A minibinder for a helical surface of integrase

The target is an integrase, or possibly a single domain of one, and the binder is a minibinder of 88 residues.

Target sequence: MLPKLAQEIRRDHGRAVADLSPQALRDEVARSHDHAAYALKITYLPTLVAWIKADVAWARGLRSNPTADLWIRRSTTPSLTAADLLAPLGR

Starting binder sequence: SRKLPIKETLTEEQFLKIIEKLEKLLPRLAPQRKFARELFKEFKEAKSKEEKEEIIKLFFNLLELYAVNAQKVSDEEFERVNEIIRDV

A model of the two together, with the target as the first chain:
């Protein structure tokens, strides 16, 4: 999953990640994934993928936002809360 | 780069006024409106000045996520956000 996701980010958001080498992009994807999946408990795969793409590329800094972190961590439905937070960011 | 004119304190009336004006300016951010309203509820229930100040900090962090980091907010919209904050 993660190597394919890094390839998709480079293909679809290449300008947003142009400053990252292939290895740096893979590392950022892995860090974003580990935080979202294991710390935030985002387990619904489509939302997890969208979160990683936003965090790494088109809305960088998402995982370090204190309000987003607080609300996902306190949620009984982390994947739904994350999806609600993501909805206005992309488009 | 974009920078919000962050306030350290707000009265209840000022906080609600900012939220209401932002809802009219950026209606497509309906999920942000939900979270801002939840922060306002917590602000009203907070027991100390320090708790209220922390909630205001969380509100501006939330607003930075949507007004600064989101790709769909124009420079014109961002300046109107700044005006709303400054004028309260």

The site is mostly helical. Target residues L62, P66, T67, L70, W71, R74, D84, L85, P88 and L89 lie in helices, while W58, A59, R60 and N65 lie in loops. Much of this surface is nonpolar, with a few charged and hydrogen-bonding groups among the leucines, prolines and tryptophans. The binder meets it with its second and third helices and the adjoining loops.

All structures and effects on binding described here come from a computer model's predictions, and none is measured. Each round makes one replacement in the running best, which at first is the starting design.

1. The first replacement is F to I at position 35, in the binder's second helix, where the phenyl ring rests against target W71, T81, D84 and L85. The predicted effect is positive, and I35 is carried forward. Of those partners isoleucine keeps only W71, and elsewhere binder K72 loses its hydrogen bond to the backbone of target R91. The lost contacts do not explain the gain, though a smaller nonpolar side chain may fit more comfortably beside the tryptophan.

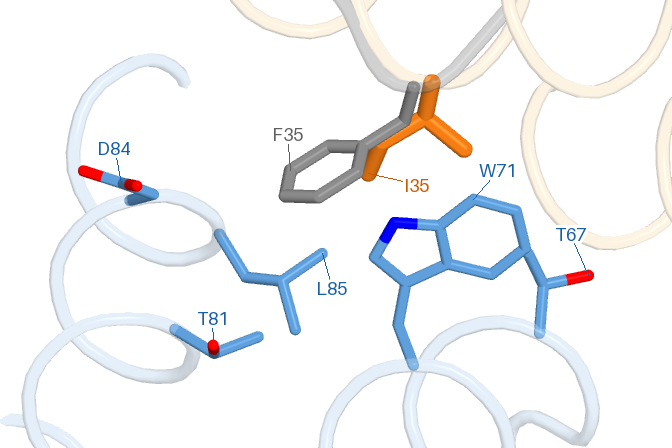
F to I at binder position 35, with the old side chain in gray, the new one in orange, and target T67, W71, T81, D84 and L85 in blue. These views use one predicted model apiece and draw its polar contacts as dashes; some don't hold up in repeat predictions, and the text doesn't count them.

2. Binder L62, in the third helix, lies against target T67, and this round changes L to Y at position 62. The variant is less likely to bind, by the model, so leucine stays. Tyrosine keeps the contact with T67 and adds a backbone hydrogen bond to it, while binder Q32 gains one to the backbone of target D84. However, binder P31 leaves target P88, and binder L65 leaves target L62. Making room for the ring probably costs more in nonpolar packing than the new bonds return.

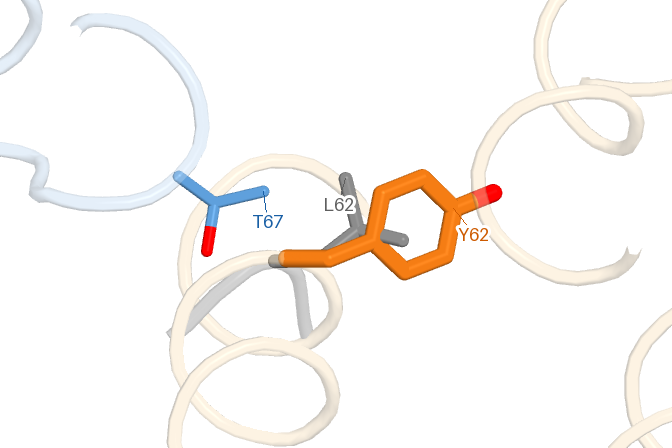
L to Y at binder position 62, beside target T67.

3. The replacement is N to V at position 61, where the third-helix asparagine makes a backbone hydrogen bond with target N65 and touches target P66. The predicted effect is strongly negative, and the running best is unchanged. The model cannot place this variant on the target with any certainty, so there are no new contacts to interpret. Valine is nonpolar and branches close to the backbone, which may be a poor match for a spot that accommodates a compact polar amide.

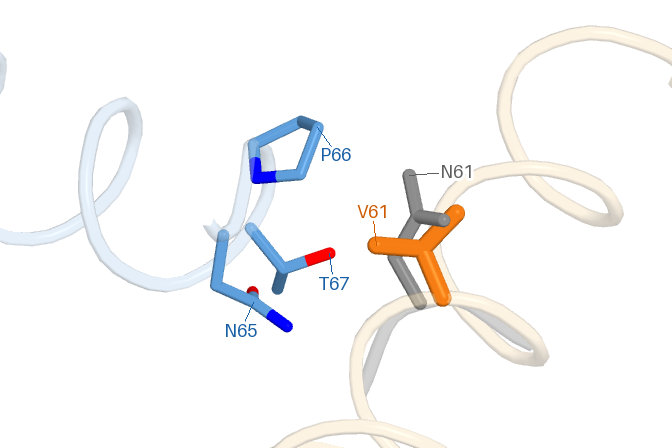
N to V at binder position 61, laid onto the earlier design's pose, with target N65, P66 and T67.

4. From the second helix, binder E42 forms a salt bridge with target R74. Changing E to I at position 42 makes the design far less likely to bind, by the model, and glutamate is retained. Isoleucine finds no consistent partner on the target. The likely cause is the loss of the charge pair, since a hydrocarbon side chain can neither balance the arginine's positive charge nor accept its hydrogen bonds.

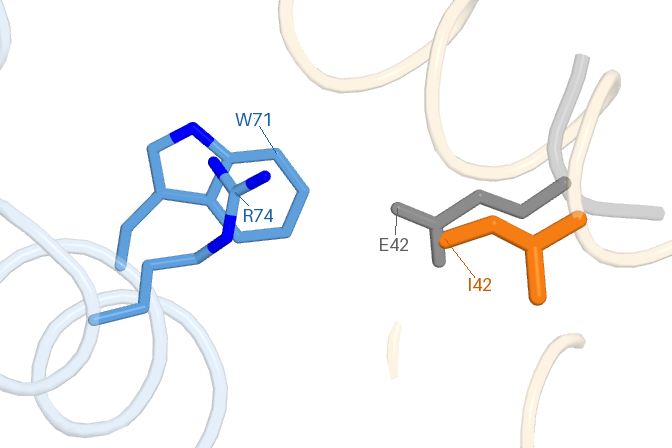
E to I at binder position 42, with target W71 and R74.

5. This round changes N to K at position 69, in the third helix, where asparagine only grazes target W58. The variant is more likely to bind, by the model, and becomes the running best, now carrying I35 and K69. Lysine brushes target W58 and G61, and binder K72 gains a hydrogen bond to the backbone of target L89. A long, flexible, charged side chain may suit this edge of the interface, although such light contacts leave the reason uncertain.

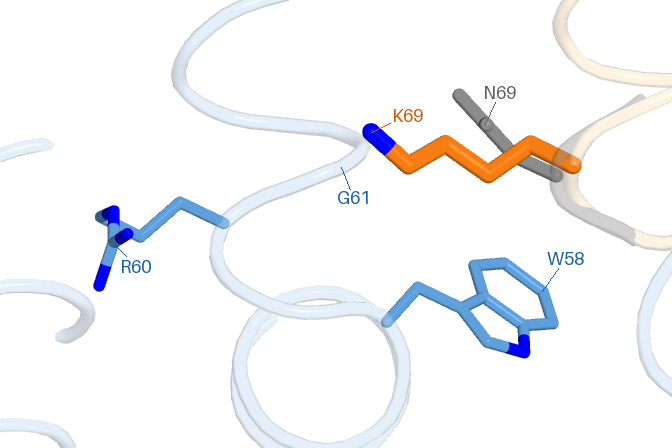
N to K at binder position 69, near target W58, R60 and G61.

6. Next comes N to F at position 61, replacing the asparagine that touches target P66 and shares a backbone hydrogen bond with target N65. By the model, this design is far less likely to bind, and it is set aside. As with valine, no reliable arrangement of the complex emerges. A small and a large nonpolar residue fare alike, which suggests that the polarity or particular shape of asparagine matters more than size alone.

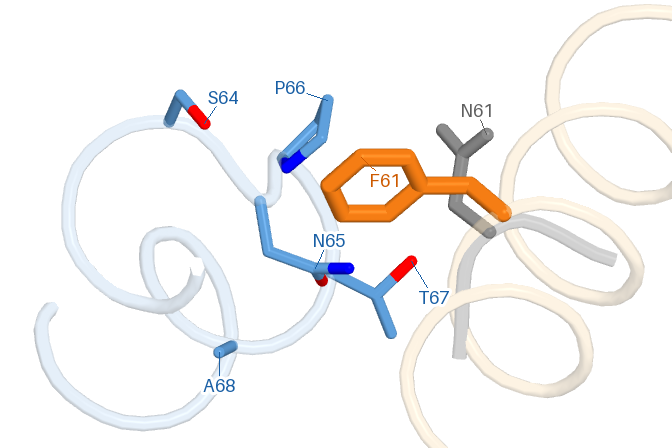
N to F at binder position 61, laid onto the earlier design's pose, with target S64, N65, P66, T67 and A68.

7. Binder P31, in the second helix, nestles against target D84, L85 and P88 in the running best. The replacement is P to W at position 31. Its predicted effect is negative, so proline remains. Tryptophan, for all its size, keeps only the contact with L85. The compact proline ring probably lets the helix approach this patch closely in a way that a bulky indole cannot.

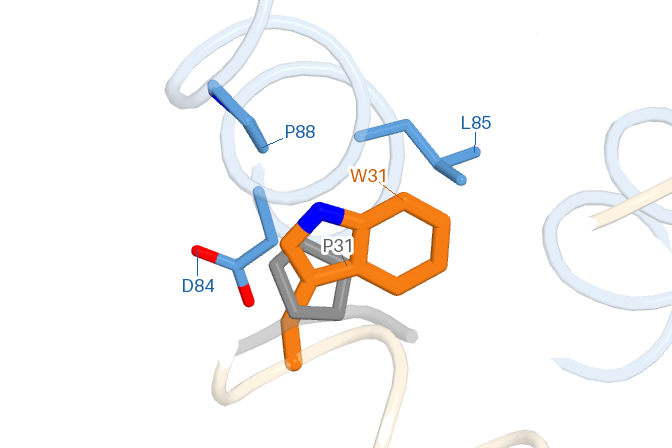
P to W at binder position 31, with target D84, L85 and P88.

8. The replacement is Y to I at position 66, in the third helix. The tyrosine lies against target P88 and L89 and makes a hydrogen bond to the backbone of target L85. The predicted effect is strongly negative, and tyrosine is kept. Isoleucine touches only L89, and the binder shifts on the target. Binder L29 and P31 come away from target P88, and binder L62 from target T67. In exchange, binder P27 meets target G90, binder V68 meets target W58, and binder K69 forms a hydrogen bond to the backbone of target L86. The reach of the tyrosine ring and its hydroxyl appears to hold the binder in register, and the substitute contacts do not compensate.

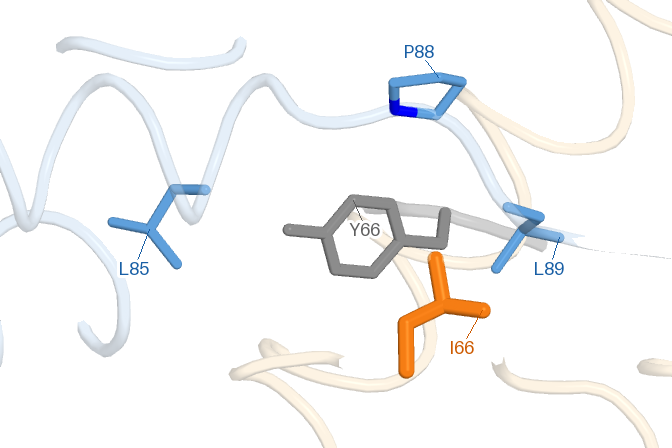
Y to I at binder position 66, with target L85, P88 and L89.

9. In the loop after the third helix, binder K72 touches target P88 and L89 and makes a hydrogen bond to the L89 backbone. This round changes K to V at position 72. The design is far more likely to bind, by the model, and V72 joins I35 and K69 in the running best. Valine simply rests against L89, with no hydrogen bond, so the contacts alone do not account for the gain. A short hydrocarbon side chain may suit this nonpolar neighbour better than lysine, which gives up motion and some hydration when held at an interface.

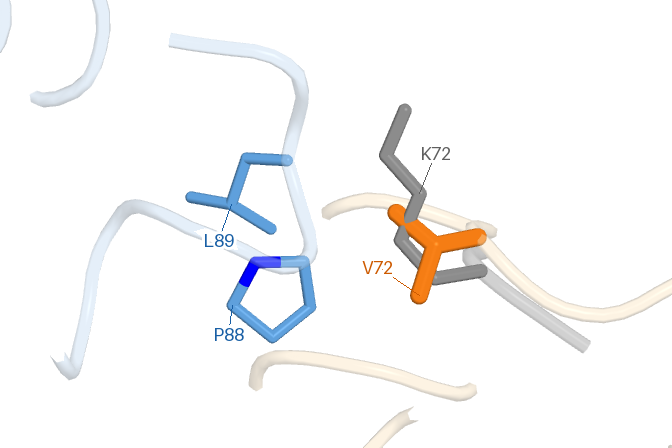
K to V at binder position 72, beside target P88 and L89.

10. Binder L58, in the third helix, sits against target P66, T67 and L70 and makes a backbone hydrogen bond with T67. For L to F at position 58, the predicted effect is strongly negative, and leucine stays. Phenylalanine keeps all of these contacts, while binder L65 gains one with target N65 and binder P31 loses one with target L85. Such modest changes hardly explain so large a penalty. Possibly the flat, rigid ring reaches the same neighbours but fits their shape less well.

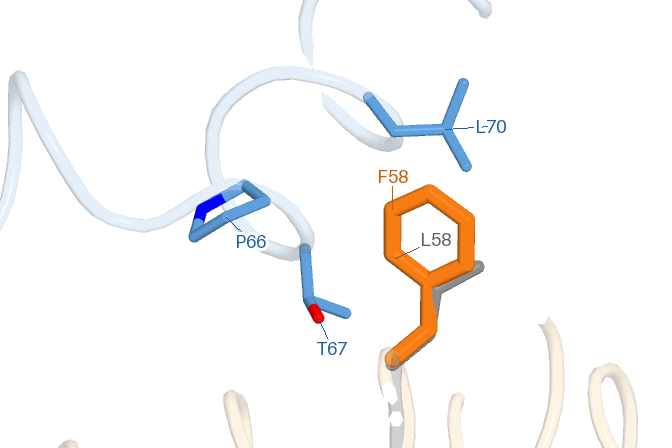
L to F at binder position 58, with target P66, T67 and L70.

11. The same leucine, with its contacts to target P66, T67 and L70, is now changed from L to G at position 58. The variant is far less likely to bind, by the model, and is not carried forward. The backbone hydrogen bond with T67 survives, but all the side-chain packing at this position disappears. That bond seems insufficient without a side chain to fill the space, and glycine may also loosen the helix.

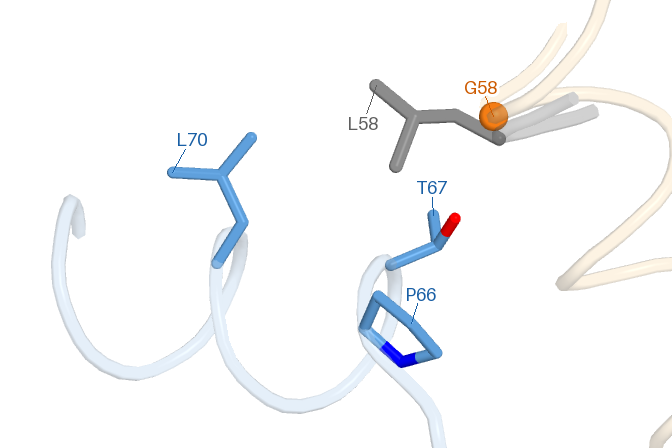
L to G at binder position 58, with target P66, T67 and L70.

12. This round changes L to F at position 29, in the loop before the second helix, where leucine leans on target P88. The predicted effect is strongly negative, leaving the running best as it is. Phenylalanine still reaches P88, but the binder settles differently, and its P31 loses both target L85 and P88. The larger ring probably keeps its own contact at the expense of its neighbour's.

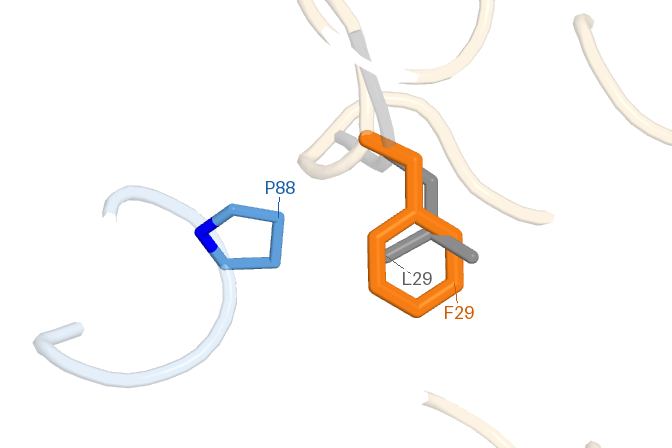
L to F at binder position 29, beside target P88.

13. The replacement is L to V at position 58, again at the leucine that covers target P66, T67 and L70. By the model, the result is far less likely to bind, so leucine is retained. No trustworthy placement of the binder is found. Valine is nonpolar too, but it is shorter and less favorable in a helix. Taken with phenylalanine and glycine, it suggests that this position depends on the length and shape of leucine as well as its hydrophobicity.

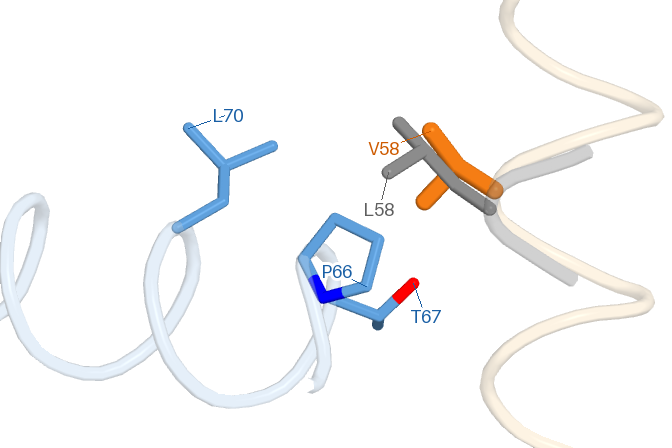
L to V at binder position 58, laid onto the earlier design's pose, with target P66, T67 and L70.

14. Binder A70, in the third helix, makes only glancing contact with target W58 and L89. Changing A to V at position 70 has a negative predicted effect, and alanine stays. Valine lies more fully against both target residues, so the contacts do not explain the decline. Its branched side chain may crowd this spot, or it may support the helix less well than alanine does.

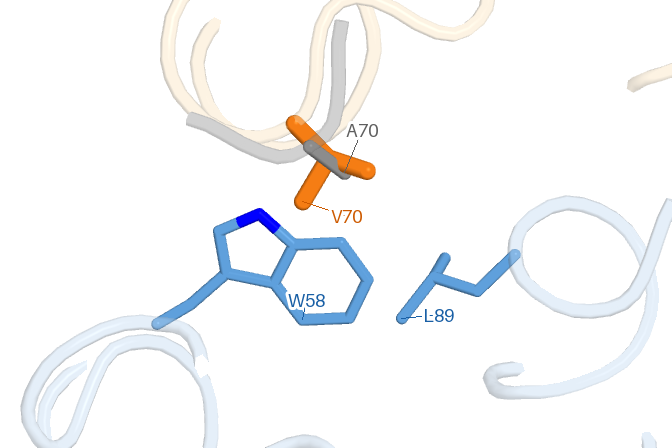
A to V at binder position 70, with target W58 and L89.

15. This round changes K to I at position 69, where the lysine of the running best lightly touches target W58 and R60. The design is far less likely to bind, by the model, and lysine is kept. Isoleucine settles against target W58 and L89, while binder P31 loses target L85. As at position 70, closer nonpolar contact with this pair brings no predicted benefit. The position may favor a flexible polar residue that can face water and leave the rest of the interface undisturbed.

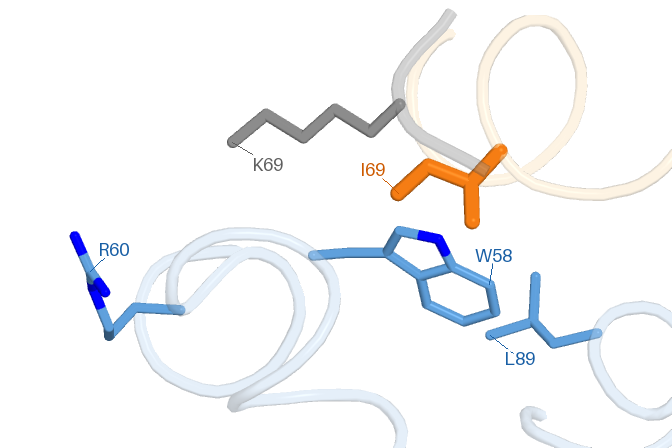
K to I at binder position 69, with target W58, R60 and L89.

16. The replacement is Y to L at position 66, removing the tyrosine that covers target P88 and L89 and bonds to the backbone of target L85. The predicted effect is strongly negative, and tyrosine remains. The model gives no dependable bound arrangement for the variant. Since neither leucine nor isoleucine substitutes here, the aromatic ring, the hydroxyl or both probably matter, though these variants cannot separate the two.

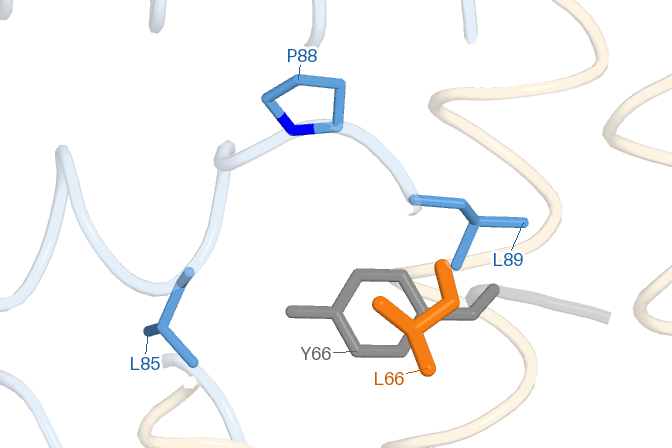
Y to L at binder position 66, laid onto the earlier design's pose, with target L85, P88 and L89.

The best design of the series is the one from round 9, which combines F to I at position 35, N to K at position 69 and K to V at position 72. It is far more likely to bind than the starting design, by the model, and its interface is predicted with confidence.

Final binder sequence: SRKLPIKETLTEEQFLKIIEKLEKLLPRLAPQRKIARELFKEFKEAKSKEEKEEIIKLFFNLLELYAVKAQVVSDEEFERVNEIIRDV

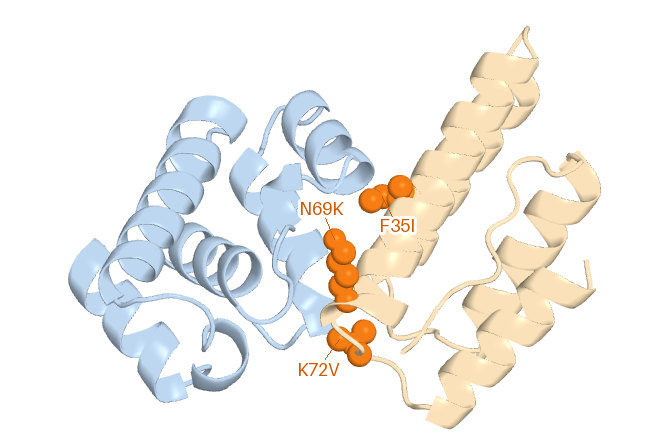
The whole final complex, with the target in pale blue, the binder in pale orange, and the side chains that differ from the start as orange spheres.

Against this target, the predictions favor closely fitted nonpolar side chains supported by a few specific polar contacts. On the binder's third helix, they favor leucine at 58 against target P66, T67 and L70, asparagine at 61 beside target N65, and tyrosine at 66, which covers target P88 and L89 and bonds to the L85 backbone. On the second helix, they favor glutamate at 42 opposite target R74. Every replacement tried at these four positions carries a large predicted penalty. Binder E38 and L39 also touch target W71, and binder L65 touches target L62, but their importance is untested.

Around this core, the predictions favor nonpolar residues of modest size: binder L29 and P31 at target P88, binder I35 at target W71, binder L62 at target T67, and binder V72 at target L89. Near target W58 they favor light contact, with lysine at binder position 69 and alanine at 70. They disfavor aromatic rings at binder positions 29, 31, 35, 58, 61 and 62, a shortened side chain at 58, the nonpolar substitutes tried at 42, 61 and 66, and branched nonpolar residues at 69 and 70. Added contact is a poor guide to predicted binding here, especially when it comes with binder P31 drawing away from target L85 or P88.